The target is an FeS cluster biogenesis domain-containing protein from Lactobacillaceae.

Target sequence: MKLTITDAALAQLKKVFPANSKLLLSFDDGVGPFSKVGVCSLDTSYDVIAVDKDAKVPDYDTKLSANSGDWYFKGYSKIYLDEDMKLDYKNNQVVLSGESGIMDSNIELKDLTKQSVE

Starting nanobody, numbered sequentially rather than by an antibody scheme: EVQLVESGGGVVQPGRSLRLSCAASGFDLWYYKMHWVRQAPGKGLEWIGNIQSFGNTDYNPSLKSLVTISRDDSTNTLYLQMNSLRAEDTAIYYCAREDVPSEDDAKYYWGKGTLVTVSS

This is the structural model for those sequences.
């Protein structure tokens, strides 16, 4: 699995996240497969999370190779991810796409570097 | 075009410190995982360590206490600080950019290397 991050997206992440952040790609486990609002109004189910470089995140046990470095995700969420993904920044939004198209058109960026993650 | 040029090598006495530089052009170091690698005479490549886009570093455990990788984004330059140099540190030192392959491109872009000779 790999993640290609455009220069624009990486610049946006560096505005929001501090140096030495460990980066996680999260699928929101509390949200069902799809919103009942309709197929084309899927609420955001993916997040990009920054934690402290020494944070223990045992559920994020699987490495995702990106041009920026190593990211991590929960191995059991792999069915919601693609082998080749792209993170882009368009229209003031961070957009995640995969082989089949857009996966999330407005990724939430969560800075958790100052708290313990379980 | 993309270039990596190492410098700062030369002859140094054992026990001294040395800082190598890797000047990058054609791209921003800031966006990539960057590595230092060395090759002693007649030996294979030995990985020294890397620095990731967000500044995180990782080191070869056998070298961790002797080396530090840093970069200066304003000059687009990668550094390798080496301390307490020993004769076995004699090698050609390379910096390398790690690419995430998306097509036929090579996985790494290498500099030309700089020679460090540690001799009394």
């Amino acid at each position: 699995m790999k993640l290609t991050i455009t220069d624009a997206a990486l610049a946006q992440l560096k505005k929001v996240f501090p140096a030495n952040s460990k980066l996680l790609l999260s699928f929101d486990d509390g949200v069902g497969p799809f919103s009942k609002v309709g197929v084309c109004s899927l609420d955001t189910s993916y997040d990009v999370i920054a934690v402290d470089k020494d944070a223990k995140v045992p559920d994020y046990d699987t490495k995702l190779s990106a041009n920026s470095g190593d990211w991590y995700f929960k191995g059991y969420s792999k069915i919601y991810l693609d082998e080749d993904m792209k993170l882009d920044y368009k229209n003031n939004q961070v957009v995640l796409s995969g082989e089949s198209g857009i996966m999330d058109s407005n990724i939430e960026l969560k800075d958790l570097t100052k708290q313990s993650v379980e | 075009e993309v270039q990596l040029v190492e410098s700062g090598g030369g002859v140094v006495q054992p026990g001294r410190s040395l800082r190598l530089s890797c000047a990058a052009s054609g791209f921003d170091l800031w966006y990539y995982k960057m590595h230092w690698v060395r090759q002693a005479p007649g030996k294979g490549l030995e990985w020294i360590g890397n620095i990731q886009s967000f500044g995180n570093t990782d080191y070869n455990p056998s070298l961790k206490s002797l080396v530090t990788i840093s970069r200066d984004d304003s000059t687009n330059t990668l550094y390798l600080q080496m301390n307490s140099l020993r004769a076995e540190d004699t090698a050609i030192y390379y910096c390398a950019r790690e690419d995430v392959p998306s097509e036929d491109d090579a996985k790494y872009y290498w500099g030309k290397g700089t020679l460090v000779t540690v001799s009394s």

Every structure and effect described here was predicted by computation, not measured.

## Mutant 1: V100G

In the binder's CDR3, V100 rested against target K2 and N67. For this binder, V100G was predicted to help binding, and it was carried forward. Glycine only grazed target A66 and N67, but binder P101 now reached target K2. Binder K33 shifted its hydrogen bonding from target N67 to A66 and lost its salt bridge to D70. Removing the branched side chain may have let the loop settle more comfortably.

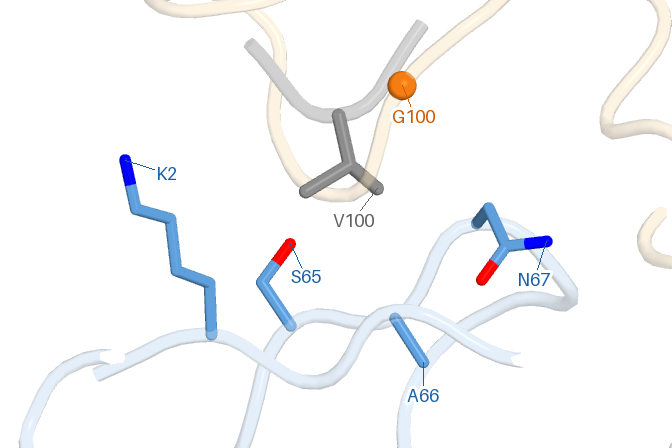
V100G near target K2 and S65 to N67, with the old side chain gray, the new one orange and target residues blue. Dashes in these pictures mark polar contacts in a single prediction; the description keeps to bonds found in a majority of the models.

## Mutant 2: Y31L and P101I

Y31 in CDR1 touched target D7 and L10, while P101 touched target K2 and A66 and made backbone hydrogen bonds with S65 and A66. Y31L with P101I gave a poorer predicted binder than the best design so far. L31 kept only the L10 contact. I101 spread over target K2 to T4 and S65 to N67, but without the hydrogen bonds. Their loss may have mattered, although neither replacement was isolated here.

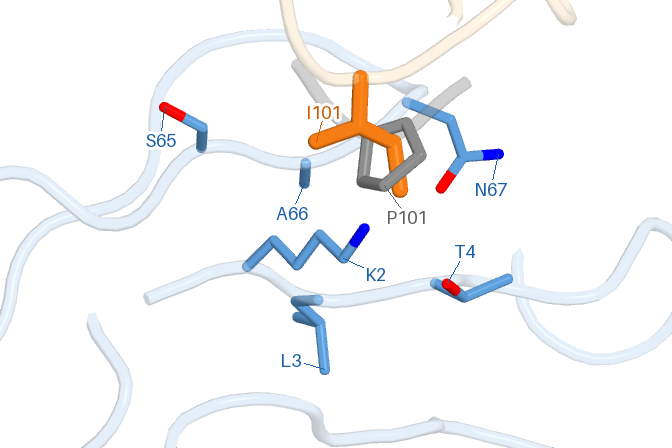
P101I beside target K2 to T4 and S65 to N67.

## Mutant 3: F54Y

F54 in CDR2 sat among target L13, K14, F17 and L23, its backbone bonded to that of N20. With F54Y in place, predicted engagement was far worse than for the best design so far. No reliable binding pose emerged. This largely nonpolar pocket probably had neither room nor a partner for the added hydroxyl.

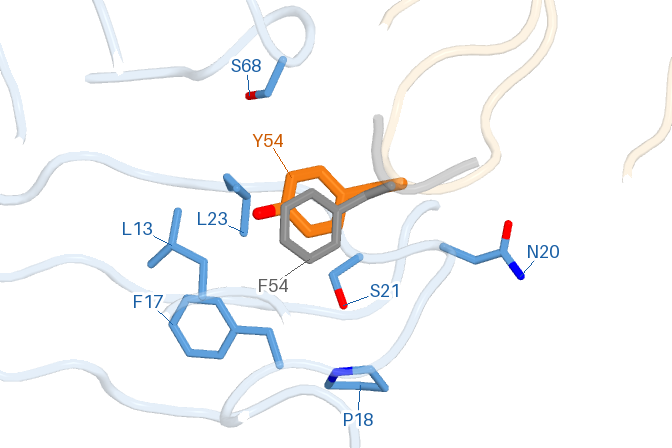
F54Y with target L13, F17, N20 and L23.

## Mutant 4: K33I and E98Q

K33 in CDR1 lay against target N67 and G69 and hydrogen-bonded to the A66 backbone; E98 in CDR3 had no consistent target contact. Together, K33I and E98Q were predicted to help binding, and both were kept. I33 covered target N67, S68 and G69, Q98 still lacked a lasting contact, and binder P101 lost its backbone hydrogen bonds. A compact hydrophobic side chain may suit this stretch better than lysine, but the credit cannot be divided between the replacements.

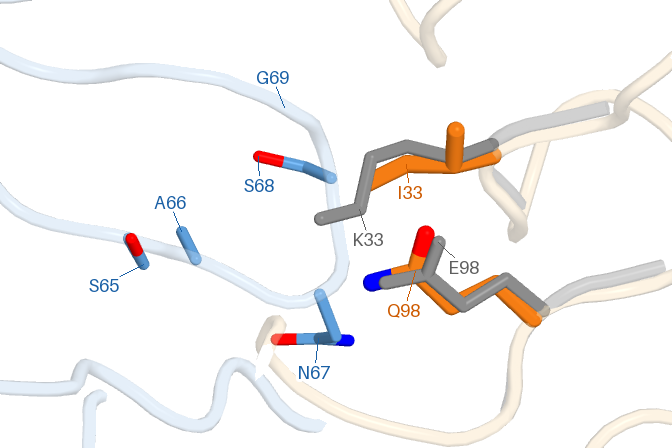
K33I and E98Q with target S65 to G69.

## Mutant 5: I33Y

Binder I33, lying across target N67 to G69, became tyrosine. The expected result was a far poorer binder than the best design so far. The complex could not be modelled with confidence, perhaps because the ring was too bulky so near the target backbone.

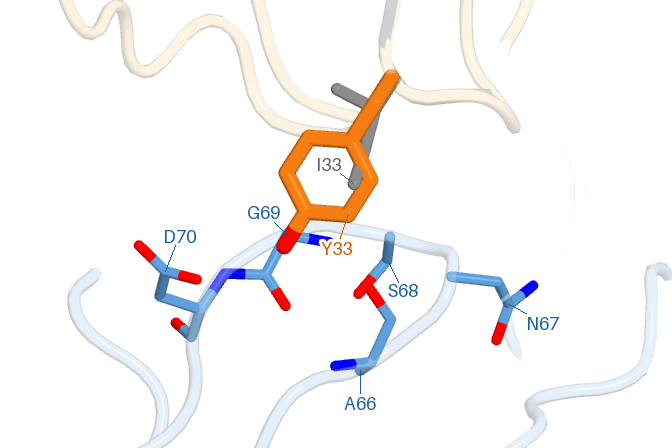
I33Y laid onto the earlier design's pose, beside target A66 to D70.

## Mutant 6: I33G and S102L

This mutant changed I33, on target N67 to G69, and CDR3 residue S102, which only brushed target S65. With I33G and S102L in place, modelled engagement fell far below that of the best design so far. There was no dependable pose to inspect. Loss of the isoleucine's packing is a plausible cause, though S102L may have contributed.

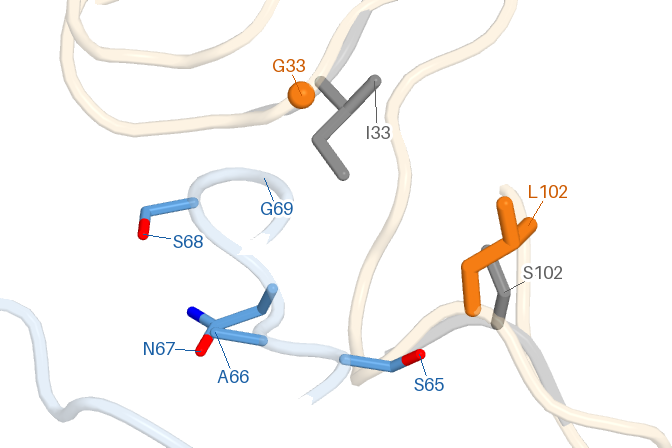
I33G and S102L with target S65 to G69.

## Mutant 7: G100Y

Binder G100 made only glancing contact with target N67. G100Y was predicted to hinder binding severely. Tyrosine added no real contact, and binder F54 lost touch with target F17. These small changes hardly explain the size of the effect; the loop may need glycine's small size or flexibility.

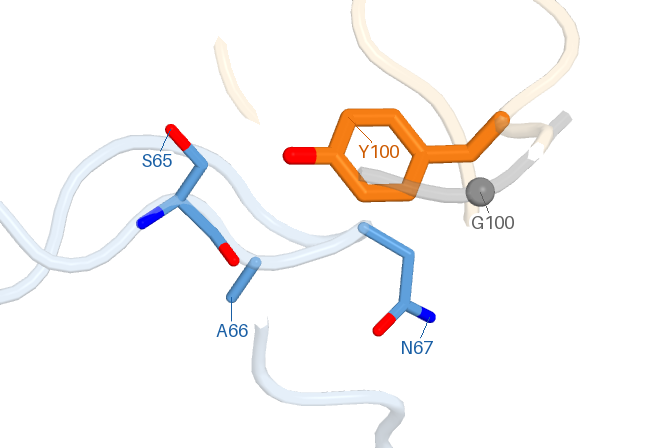
G100Y near target S65, A66 and N67.

## Mutant 8: S53E

S53 in CDR2 nestled against target L10 and S68, with hydrogen bonds to K14 and the S68 backbone. S53E made a far poorer predicted binder than the best design so far. Glutamate hydrogen-bonded to target S68 and W71 but gave up L10 and K14. Fitting a longer, charged side chain into this tight site probably cost more than the new bonds returned.

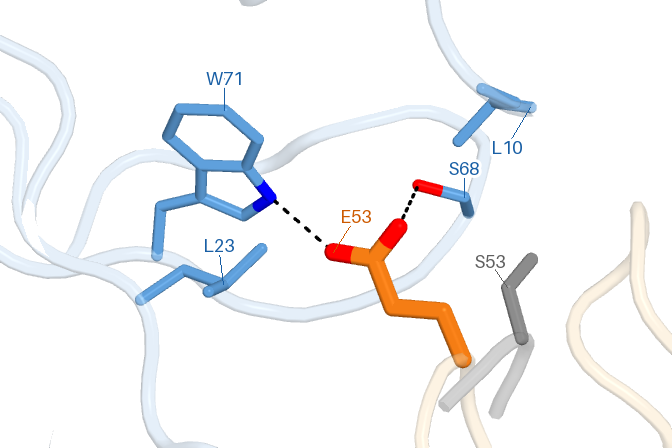
S53E among target L10, L23, S68 and W71.

## Mutant 9: P101N

Binder P101 leaned on target K2 and S65 to N67. With P101N in place, computed engagement was worse than for the best design so far. Asparagine bonded to the target S65 backbone but lost K2 and N67. Binder D104 gained a salt bridge to target K2, while binder F54 lost target F17. The polar gains apparently did not make up for proline's packing and rigidity.

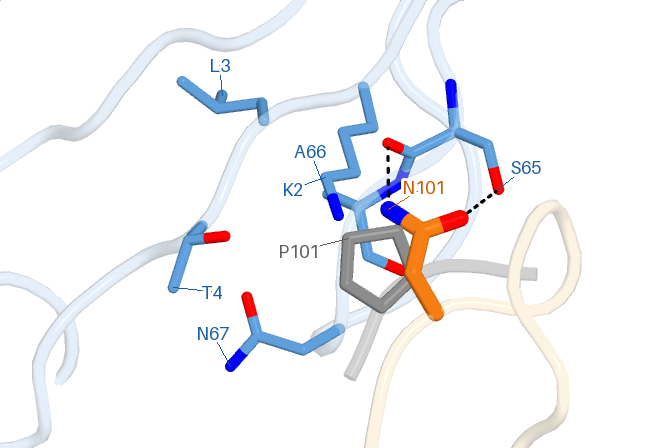
P101N beside target K2 to T4 and S65 to N67.

## Mutant 10: F54Y and S102F

Binder F54 occupied the pocket of target L13, K14, F17 and L23, and binder S102 grazed target S65. F54Y with S102F was predicted to hinder binding greatly. No trustworthy pose was found. Since F54Y alone had done the same in an earlier design, this says little about S102F.

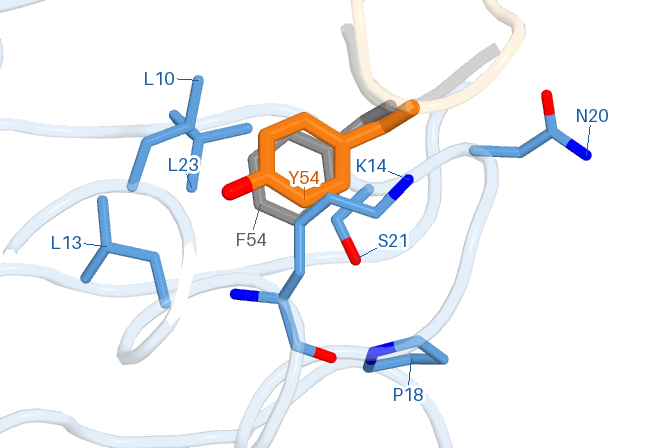
F54Y laid onto the earlier design's pose, near target L13, K14, N20 and L23.

## Mutant 11: W30Y

W30 in CDR1 lay along the target helix at L10, A11 and K14. W30Y gave a binder predicted to be on par with the best design so far, and it was not kept. Tyrosine touched only K14, but both its backbone and binder S53 gained hydrogen bonds to that lysine. These may have offset the reduced packing and small losses elsewhere.

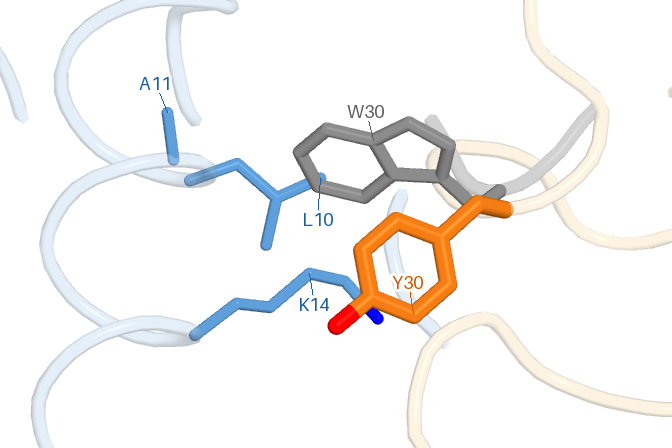
W30Y against target L10, A11 and K14.

## Mutant 12: F54R and S102G

The replacements fell on F54, in the target pocket around L13 and L23, and S102, at the fringe near target S65. With F54R and S102G in place, predicted engagement was far worse than for the best design so far. The binder could not be placed reliably. A charge in the nonpolar pocket is the likelier cause, but it was not tested alone.

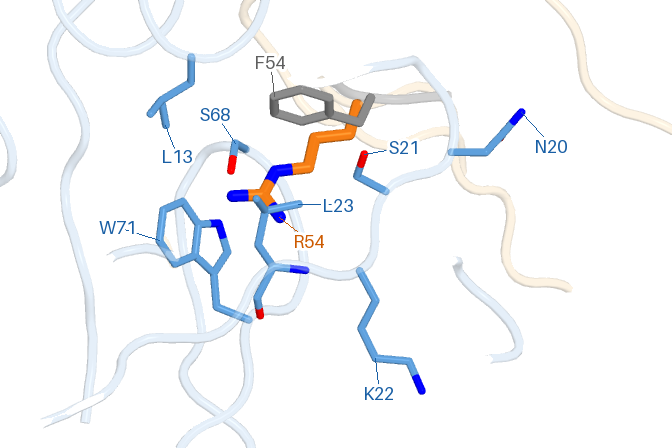
F54R laid onto the earlier design's pose, near target L13, N20, L23 and W71.

## Mutant 13: Q52Y

Q52 in CDR2 rested on target G69 and hydrogen-bonded to the D70 backbone. For this binder, Q52Y was predicted to hinder binding. Tyrosine touched both residues and bonded to D70 itself in place of its backbone, while binder S53 lost a bond to the target S68 backbone. The ring seems to have disturbed a network that the slimmer glutamine supported.

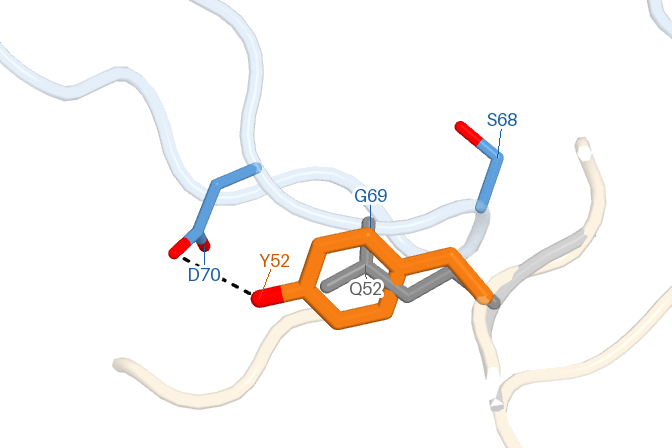
Q52Y beside target S68, G69 and D70.

## Mutant 14: Y31L

Binder Y31, touching D7 and L10 on the target helix, was now replaced alone. Y31L made a better predicted binder than the best design so far and was carried forward. Leucine touched only D7, so the contacts do not explain the gain. The result suggests that P101I was the liability in mutant 2, although the background had changed since then.

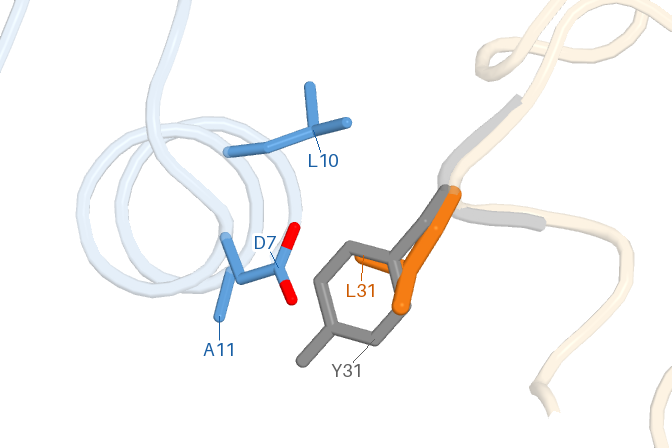
Y31L near target D7, L10 and A11.

## Mutant 15: N56S

N56 in CDR2 met target N20 and hydrogen-bonded to the S21 backbone. With N56S in place, modelled engagement was worse than for the best design so far. Serine merely skimmed S21, probably being too short to hold this target loop.

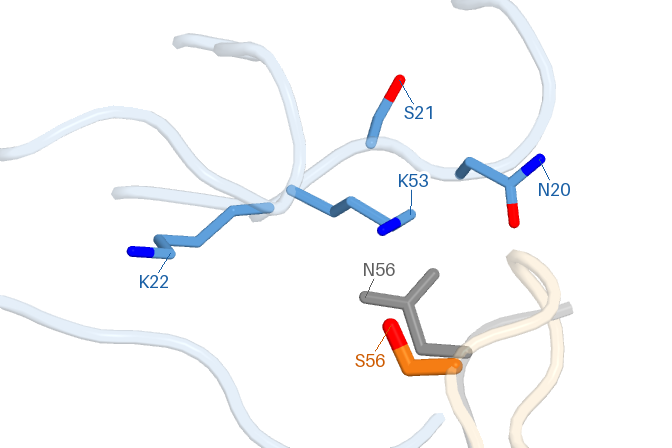
N56S with target N20, S21, K22 and K53.

## Mutant 16: L29S

L29 in CDR1 had no persistent contact with the target. L29S was predicted to be binding-neutral, and leucine was retained. Serine found no partner either, consistent with a position outside the interface.

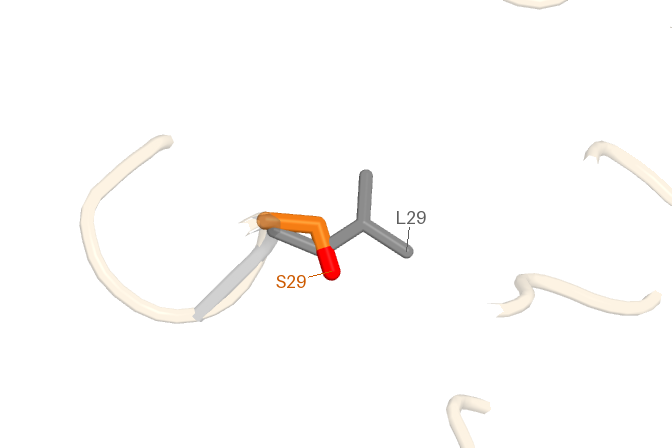
L29S, with no target residue close enough to be drawn.

## Mutant 17: I33H

Histidine replaced binder I33 over target N67 to G69. The expected binding was far poorer than that of the best design so far. No credible pose resulted. Alongside the lysine, tyrosine and glycine variants, this suggests a preference for a medium-sized aliphatic side chain.

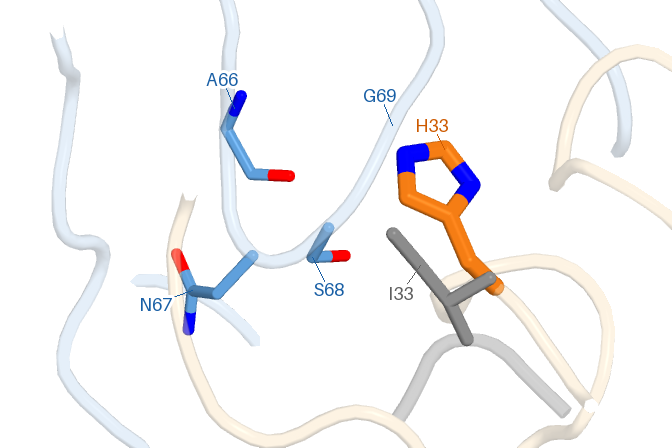
I33H beside target A66 to G69.

## Mutant 18: Q52Y and N56Y

Binder Q52 contacted target G69 and D70, and binder N56 contacted target N20 and S21. With Q52Y and N56Y in place, predicted engagement was far worse than for the best design so far. Y52 behaved as before, Y56 left its partners for target K53, and binder S53 lost hydrogen bonds to target K14 and S68. The drop exceeded that for Q52Y in an earlier background, suggesting that the second ring added harm.

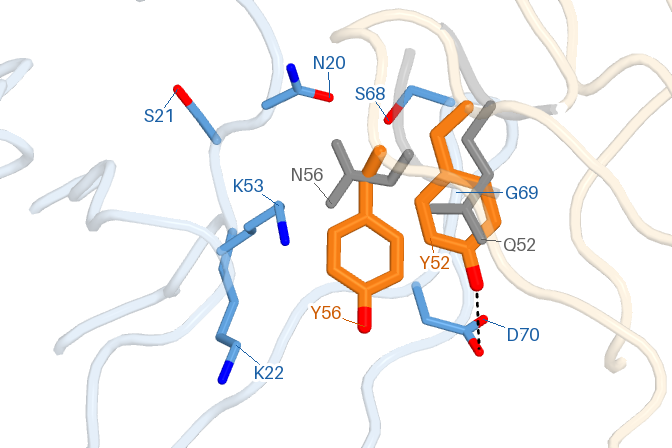
Q52Y and N56Y with target N20, S21, K53 and S68 to D70.

## Mutant 19: N56D

Binder N56, against target N20 and bonded to the S21 backbone, became aspartate. N56D was predicted to hinder binding. D56 held no stable contact, and easing the like-charge approach of binder D58 to target D70 did not compensate. Aspartate matches asparagine in size but lacks its hydrogen-bond donor, which probably mattered here.

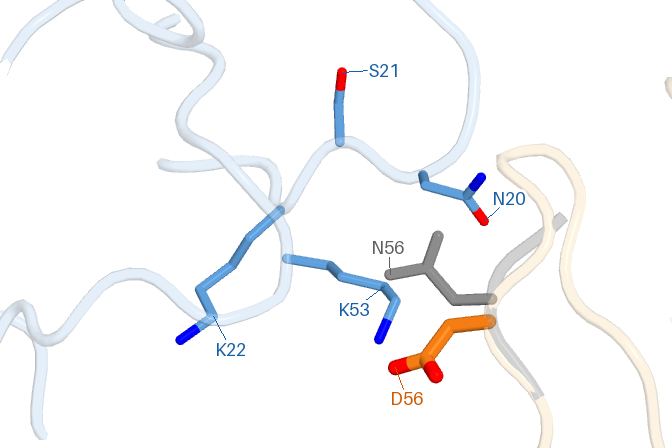
N56D with target N20, S21, K22 and K53.

## The best design and what the target favors

The best design overall carried Y31L, K33I, E98Q and V100G. It was predicted to bind far better than the starting design, with a confidently modelled interface.

Final sequence: EVQLVESGGGVVQPGRSLRLSCAASGFDLWLYIMHWVRQAPGKGLEWIGNIQSFGNTDYNPSLKSLVTISRDDSTNTLYLQMNSLRAEDTAIYYCARQDGPSEDDAKYYWGKGTLVTVSS

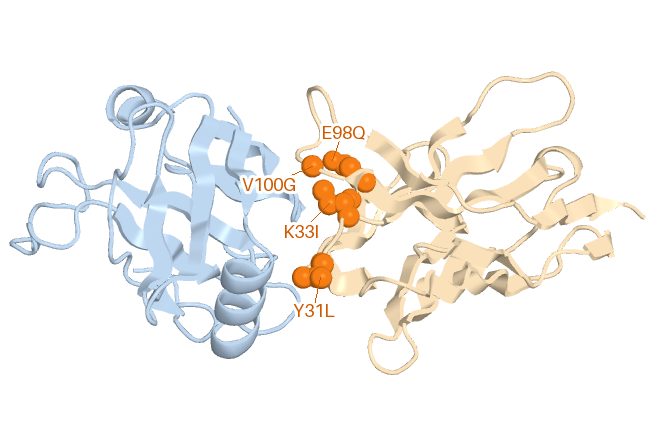
The whole final complex, with the target pale blue, the binder pale orange and side chains that differ from the start as orange spheres.

The predictions favor a CDR2 that places phenylalanine at position 54 in the pocket of target L13, K14, F17 and L23. Around it they favor neutral polar residues that bond to the target backbone: Q52 to D70, a small S53 to S68, and N56 to S21. In CDR1 they favor isoleucine at 33 over target N67 to G69, and leucine at 31 with tryptophan or tyrosine at 30 against the helix. In CDR3 they favor glycine at 100 and proline at 101, the latter against target K2, S65 and A66.

They argue against a hydroxyl, and probably a charge, at binder position 54, aromatic rings at 33, 52 and 100, acidic residues at 53 and 56, a shorter side chain at 56, and loss of the proline at 101.